# Nanobody mutations at a superoxide dismutase interface

The target is superoxide dismutase: MAFEWKFNARPYSDEQAKELLHNVISPETTDWHYNTHHKGYVTFLNKIEGELEHADRSAANGNYSQIGELKRRLTWNHGGTVLHDVYWEVLGGDGDISKGPDIIAAIEKEFGSFDAWKADFKAACIAAKLSGWGVLTLDQLYSGRLLNVLVDEHHYGAIWGGIPLISCDVFEHAYYHKDGPGRAKYVDNFIACLHWGRINDRYKKYNK

The starting nanobody, numbered sequentially rather than by an antibody scheme, is: EVQLVESGGGLVQAGGSLRLSCVASGILADLFFMAWYRQPPGNERDWVATIIGERTFYADSVKGRFTVSRDNAKNTLYLQMNSLEPEDTATYYCWDEFNPIWGQGTLVTVSS

Modelled complex:
């Protein structure tokens, strides 16, 4: 029986999202990004699970095979699912860092200051090619450090055993270019819209 | 399993038009979230246009000149390119967001 991936609810309703996120992304984009784009990764991840039940493992080869393509699509759509879950979880706040005392203290310890972290995080977001993510990651399995990582195409650049704490989607930059500021300004607006309370709760859950 | 085959490229004079096609095949083929990219000679690959469901998005450099569309019955994505400029010269690629594989590309050359 195939595993079923869930399309998780955001911590705010679709109507609340339009009000909470309008300074970062338009109400139409907020709706389509969640109900169409994010949902699509979950739907496709489940389609892959169903296909894997019947895939021909004996035909595997390094050039092309059904199993090979299914495995590649698995990690791609998994990345899209997880990073979007984090994206919605960390947005919808007022940017008040006093709401995240544990995560902010950890950021200041690792990067020297909040501003130093912000500059590094923004640089990772800007450096992503064509599409990608800037991700504040807890390297839980190995160093215990906080790292800003650049993730291209949902899975390239992921830290094995790392927990994404903040994910900034720059993959959808086209509609921000069309209807609003460029990538750099979008990232500033994203950071200003962070919900440090929820980020702090997530940090405390995984920093053990 | 998923294959994307672009076609319709060629040599065209500035101001002319071309329509590119991208035929998708395979069990996982889905035209719901598709994009066009282009790679000018000696340069990096640039985003051109995206179609998600009923919504379309365009790079500033092509807005008003290019139109992305699809025909689900033919499993085909289209890029209609009007008022072509020499700067539009590139190899054009289609992209399936949920099945991230590149096609072979189709070369468009716009002469002065």
């Amino acid at each position: 029986m195939a595993f079923e991936w869930k399309f998780n609810a955001r911590p705010y309703s679709d109507e609340q999202a339009k009000e909470l996120l309008h300074n970062v992304i338009s109400p139409e984009t907020t709706d389509w990004h969640y109900n169409t784009h994010h949902k699509g990764y979950v739907t496709f991840l489940n389609k892959i699970e169903g296909e894997l039940e019947h895939a021909d493992r004996s035909a595997a080869n390094g050039n092309y095979s059904q199993i090979g393509e299914l495995k590649r699509r698995l990690t791609w759509n998994h990345g899209g699912t997880v990073l979007h879950d984090v994206y919605w979880e960390v947005l919808g706040g007022d940017g008040d860092i006093s709401k995240g005392p544990d995560i902010i203290a950890a950021i200041e310890k690792e990067f020297g200051s909040f501003d130093a972290w912000k500059a590094d995080f923004k640089a990772a977001c800007i450096a992503a090619k064509l599409s990608g993510w800037g991700v504040l990651t807890l390297d839980q399995l190995y160093s215990g450090r906080l790292l800003n990582v650049l993730v291209d195409e949902h899975h390239y650049g992921a830290i094995w055993g790392g927990i994404p704490l903040i994910s900034c989607d720059v993959f959808e930059h086209a509609y921000y270019h069309k209807d609003g500021p460029g990538r750099a300004k979008y990232v500033d607006n994203f950071i200003a819209c962070l919900h440090w309370g929820r980020i702090n709760d997530r940090y405390k859950k995984y920093n053990k | 399993e998923v294959q994307l085959v672009e076609s319709g490229g060629g040599l065209v004079q500035a101001g002319g038009s071309l329509r590119l096609s991208c035929v998708a095949s395979g069990i996982l083929a889905d035209l719901f979230f598709m994009a066009w990219y282009r790679q000018p000679p000696g340069n990096e690959r640039d985003w051109v246009a995206t179609i998600i469901g009923e919504r379309t998005f365009y790079a500033d450099s092509v807005k008003g000149r290019f139109t992305v569309s699809r025909d689900n019955a033919k499993n085909t994505l289209y890029l209609q390119m009007n008022s072509l400029e020499p700067e539009d010269t590139a190899t054009y690629y289609c992209w399936d967001e949920f099945n991230p594989i590149w096609g072979q590309g189709t070369l468009v050359t716009v002469s002065s």

Every structure here is a computer prediction, and every effect is calculated from the modelled interface rather than measured.

## CDR3 and its neighboring loops

The first candidate makes I52V/N99T in the nanobody's CDR2 and CDR3. The starting design has no reliable placement on the target, so neither original residue has known contacts. Predicted affinity is essentially unchanged. The placement stays uncertain, and the starting design remains the current lead.

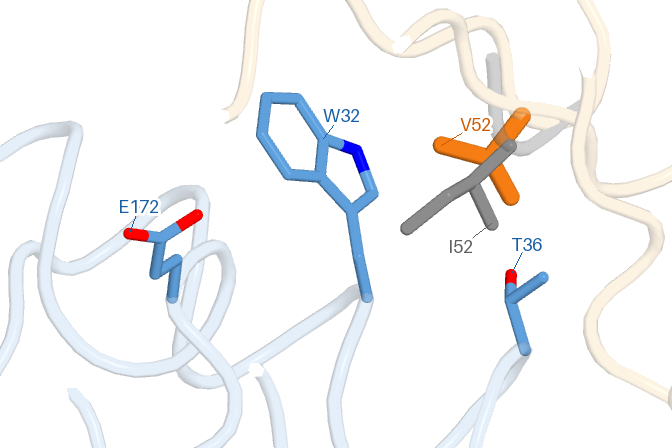
I52V near target W32, T36 and E172, with the old side chain gray, the new one orange and target residues blue. Only one of the repeated predictions is pictured each time, with dashes for its possible hydrogen bonds; the text counts only contacts that most of the models share.

F33R/F98W replaces phenylalanines in CDR1 and CDR3, again without known partners. This candidate is a poorer predicted binder. It adds charge and bulk, but without a trustworthy complex neither can be blamed.

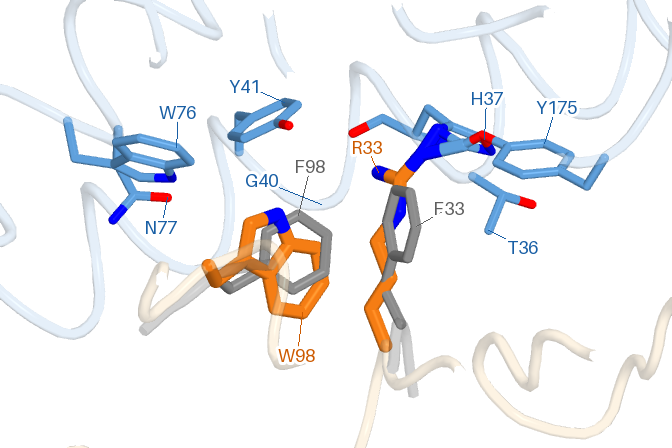
F98W and F33R with target residues including T36, H37, Y41 and W76.

Next, F57V/P100Q shrinks a CDR2 aromatic and removes a CDR3 proline, both with unresolved contacts. The predicted effect is neutral. The binding mode is still undefined, and the mutations are dropped.

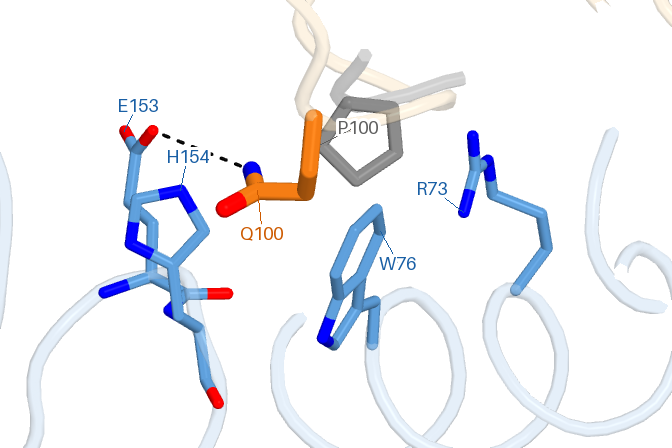
P100Q beside target R73, W76, E153 and H154.

F32E/P100G changes the same proline along with a CDR1 phenylalanine whose surroundings are equally uncertain. The pair is computed to be favorable and becomes the current lead. A defined complex now emerges, in which binder E32 has no consistent partner and G100 only grazes target W76. Glycine may let CDR3 adopt a shape that proline forbids, though its contribution is not isolated.

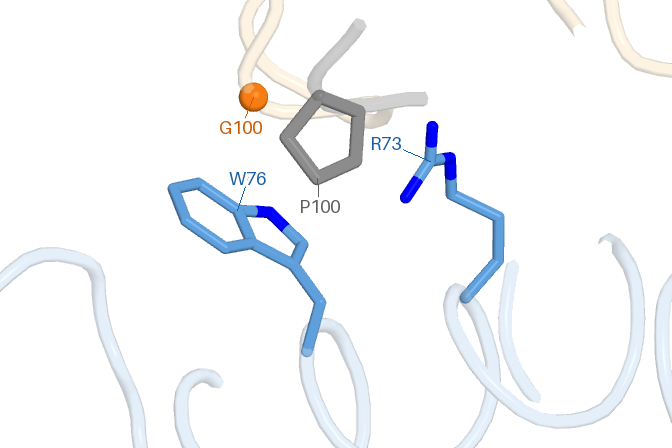
P100G next to target R73 and W76.

In I52P/F98L, the outgoing I52 rests against target W32 and T36, while F98 lies on target G40, Y41 and F44 and hydrogen bonds to N77 through its backbone. Predicted affinity holds about level, so the lead stays. P52 loses T36 and L98 loses G40, but the backbone bond survives. New contacts from binder F33 to target T36 and binder F57 to target E28 may compensate.

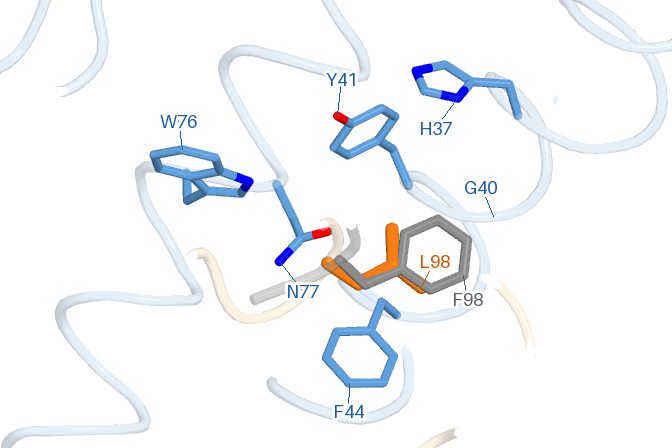
F98L among target H37, G40, Y41, F44, W76 and N77.

## CDR1, CDR2 and the target helices

I27F/E32F/F33A/R55Y alters both CDR1 and CDR2. Beforehand, I27 touches target Q66, E32 has no steady partner, F33 meets target H37, and R55 brushes target D31. The result is a much better predicted binder, and all four mutations are carried forward.

F27 spreads across target Q66, E69 and L70, the restored F32 meets target T36, and Y55 covers target W32 and T36. A33 makes no lasting contact, but binder I52 shifts from T36 to reach target H37 and H173, perhaps using the vacated space. Broader aromatic coverage of the helices is a plausible explanation, with no single mutation proven responsible.

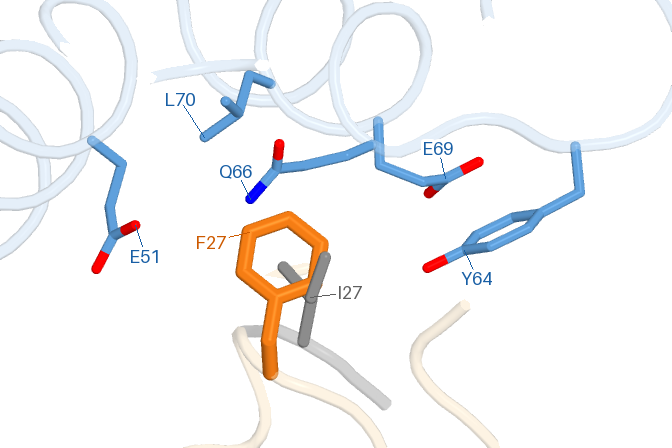
I27F with target E51, Y64, Q66, E69 and L70.

I52L/Y55S changes the CDR2 residues that together cover target W32, T36, H37 and H173. Predicted affinity decreases. L52 trades H173 for T36, S55 no longer holds onto the target, and binder D60 loses its packing against target Y176. Serine is probably too small to replace the ring, although the leucine may also matter.

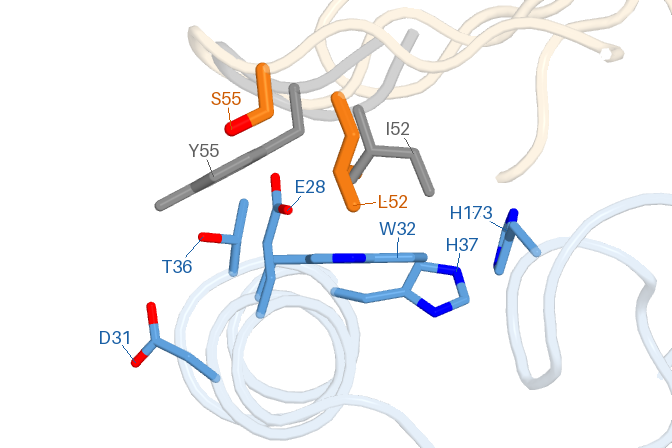
I52L and Y55S near target D31, W32, T36, H37 and H173.

F27E/F98V removes the ring lying over target Q66, E69 and L70 and the ring over G40, Y41 and F44. The predicted effect is strongly negative, and the nanobody can no longer be placed reliably. A glutamate near target E69 could be repelled and valine would cover less surface, but both ideas rest on the lead's geometry.

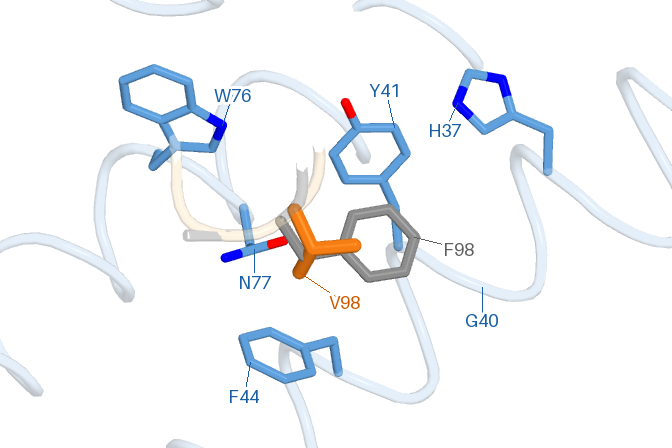
F98V laid onto the earlier design's pose, with target G40, Y41, F44 and N77.

With F27I/F57V, branched side chains replace F27 on the target's Q66–L70 patch and F57 on target W32. This combination is computed to be unfavorable. I27 only skims target K47, E51 and Q66. V57 keeps W32 and adds Y176, so lost coverage at position 27 looks the likelier cause, though neighboring contacts also shift.

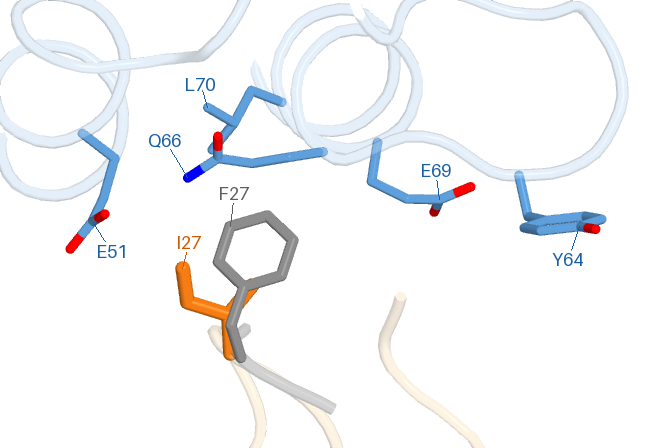
F27I with target E51, Y64, Q66, E69 and L70.

F27Y/I52A/N99G/G100W spans all three loops. In the lead, F27 covers the same patch, I52 touches target W32, H37 and H173, N99 hydrogen bonds to target R73, and G100 sits lightly against target W76. Predicted affinity decreases sharply, and no dependable complex remains. Stripping two side chains while putting tryptophan in place of glycine could disrupt the fit in several ways, so this says little about tyrosine at position 27.

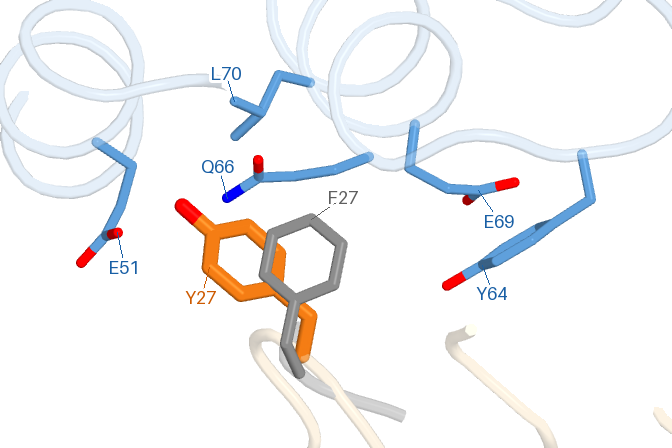
F27Y beside target E51, Y64, Q66, E69 and L70.

## The target's H173–H177 stretch and the surface around R73

F57L/N99M replaces F57, which leans on target W32, and N99, which lies against target R73 and hydrogen bonds to it through both side chain and backbone. The predicted effect is positive, making this the current lead.

L57 sits against target H173, Y176 and H177. M99 gives up the side-chain hydrogen bond but keeps the backbone one, and touches target F44 as well as R73. Leucine may fit that helical face better, while flexible methionine can bridge an aromatic ring and arginine's hydrocarbon stem. Either or both could supply the gain.

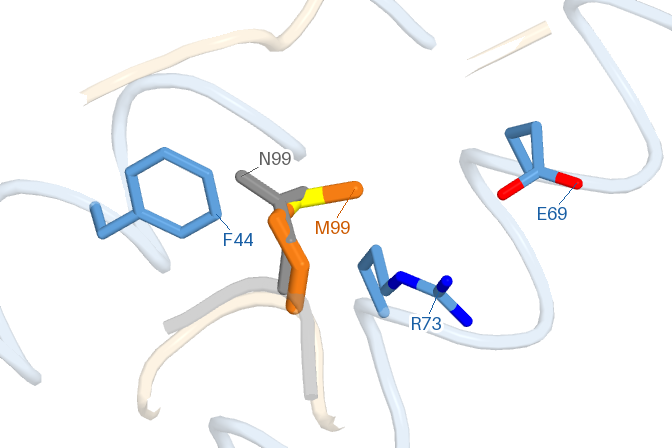
N99M with target F44, E69 and R73.

I52F/A59V enlarges two CDR2 residues: I52, set among target W32, H37 and H173, and A59, at the edge of target Y176. This is a far poorer predicted binder. F52 exchanges H173 for T36, while V59 still hardly reaches Y176. Crowding is possible, but these modest contact changes do not explain so large a drop.

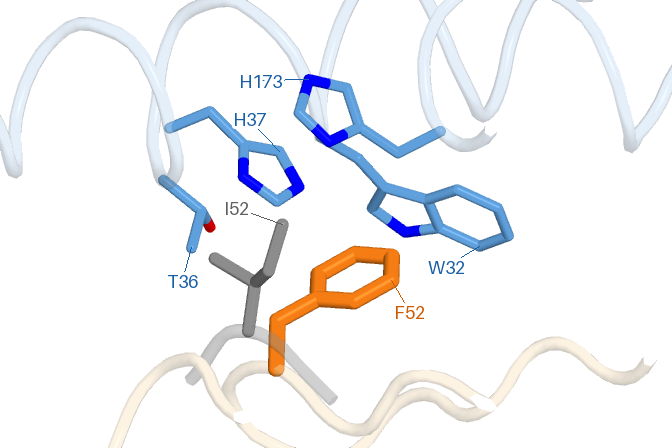
I52F among target W32, T36, H37 and H173.

L28A/E97D shortens two well-connected residues. L28 in CDR1 touches target F44, E69, L70 and R73. E97 in CDR3 hydrogen bonds to target H37 and Y41, lies against them and F171, and makes a backbone bond to W76. Predicted affinity goes down. A28 has only a backbone bond to target K47, and D97 retains the hydrogen bonds but loses the packing. Side-chain length seems to matter even where polar contacts survive.

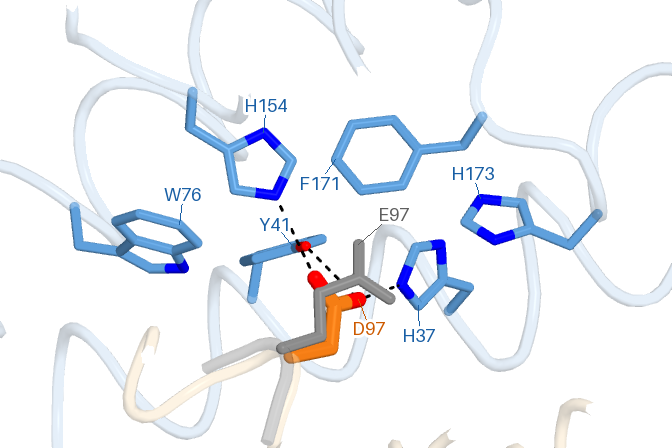
E97D with target H37, Y41, W76, H154, F171 and H173.

I52P/I101R revisits I52, still against target W32, H37 and H173, and changes I101 in CDR3, which just reaches target R73. The outcome is computed to be unfavorable. P52 keeps only H37. R101 forms a salt bridge with target E69 but brings positive charge close to R73, and binder L28 loses E69, L70 and R73. Since I52P appeared in an earlier neutral pair, the arginine is a suspect, although that was a different lead.

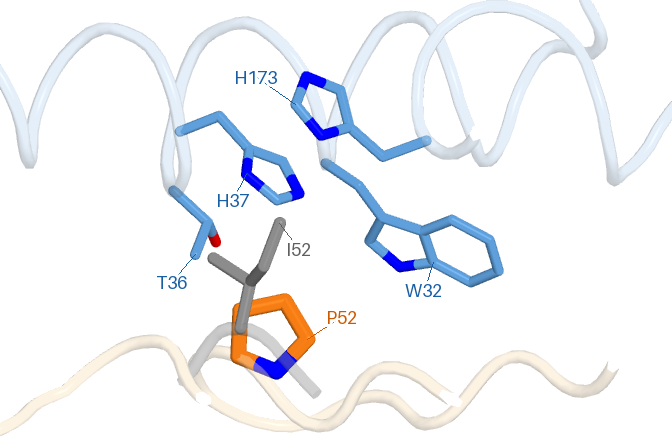
I52P near target W32, T36, H37 and H173.

## The target's W32–F44 surface and its flanks

F27I/Y55A/F98M/G100A removes three rings and adds a methyl group. In the lead, F27 covers target Q66, E69 and L70, and Y55 both rests on and hydrogen bonds to target W32. F98 spans target G40, Y41 and F44, with G100 just touching W76. The predicted effect is large and negative.

I27 reaches only target E51 and Q66, and A55 touches W32 without the hydrogen bond. M98 preserves the phenylalanine's partners, while A100 presses against W76. Reduced coverage at positions 27 and 55 would fit the earlier results, but alanine could also constrain CDR3.

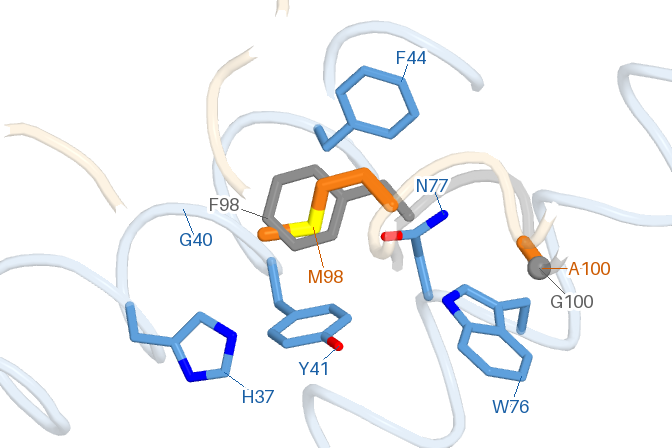
F98M and G100A with target G40, Y41, F44, W76 and N77.

Y55S/E97L takes away the tyrosine on target W32 and the glutamate bonded to target H37 and Y41. Predicted affinity decreases substantially. S55 still hydrogen bonds to W32 but no longer lies against it. L97 keeps the backbone bond to target W76 and touches H173, yet loses H37, Y41 and F171. Leucine cannot accept those side-chain hydrogen bonds, a likely cost that a new salt bridge between binder D30 and target K47 does not offset.

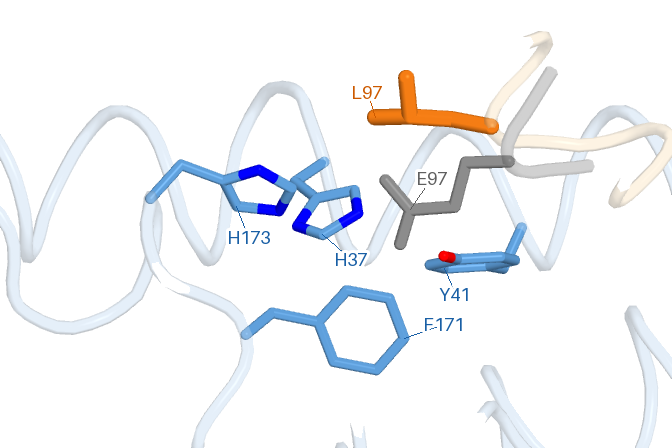
E97L among target H37, Y41, F171 and H173.

F27W/G53Q/Y55F/L57I changes F27 on the target's Q66–L70 patch, G53 at the fringe of target T36, Y55 on target W32, and L57 on target H173, Y176 and H177. The candidate is a poorer predicted binder.

W27 contacts target K47 and L70, while binder L28 loses E69, L70 and R73, suggesting that the larger ring displaces CDR1. Q53 settles against T36. F55 keeps W32 and gains H177 but lacks the hydrogen bond, and I57 loses H177. The individual effects cannot be separated.

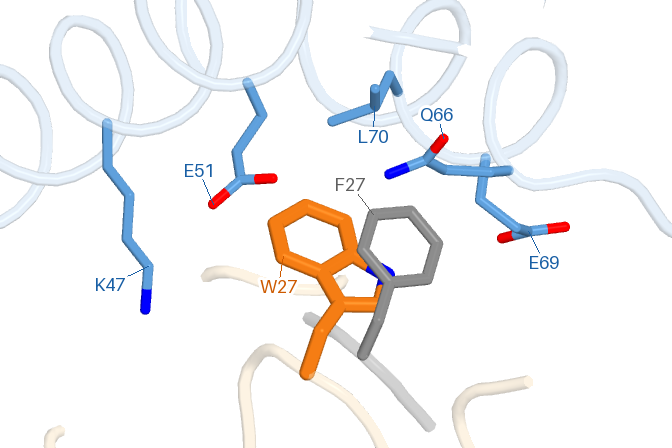
F27W with target K47, E51, Q66, E69 and L70.

## The whole interface

The best design is the lead established by F57L/N99M, carrying I27F/F33A/R55Y/F57L/N99M/P100G relative to the start. It is a far better predicted binder than the starting nanobody, though its modelled interface is only moderately certain.

Its sequence is: EVQLVESGGGLVQAGGSLRLSCVASGFLADLFAMAWYRQPPGNERDWVATIIGEYTLYADSVKGRFTVSRDNAKNTLYLQMNSLEPEDTATYYCWDEFMGIWGQGTLVTVSS

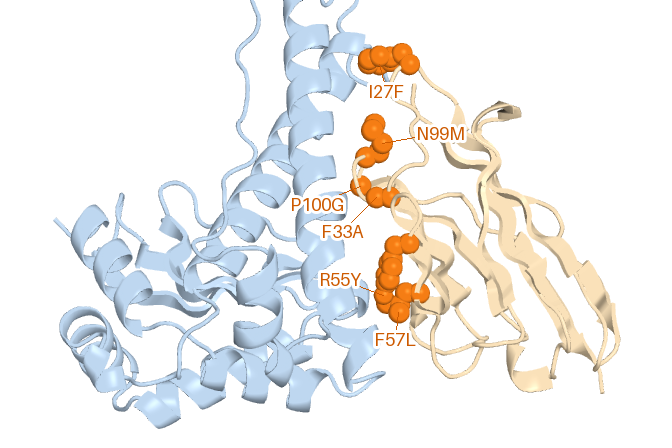
The final complex, with the target pale blue, the nanobody pale orange and side chains that differ from the start as orange spheres.

The predictions favor close hydrophobic coverage of the target's helices around a polar anchor, with the caveat that every candidate changes several residues together. In CDR1, that means F27 and L28 over target F44 and the Q66–R73 stretch. In CDR2, it means a medium-sized branched side chain at 52, tyrosine at 55 against target W32, and leucine at 57 along target H173–H177, with a small residue nearby at binder position 33.

In CDR3, the models favor E97, long enough to fit snugly while hydrogen bonding to target H37 and Y41. They also favor a sizeable hydrophobic residue at 98, methionine at 99 and glycine at 100. Binder Y37, R45 and W102 add framework contacts with target L130, and binder E44 pairs with target K129, but none of these is varied.

The predictions argue against shrinking binder positions 27, 28 or 55, adding bulk at 27, 52 or 100, shortening E97 or removing its carboxylate, and placing a positive charge beside target R73.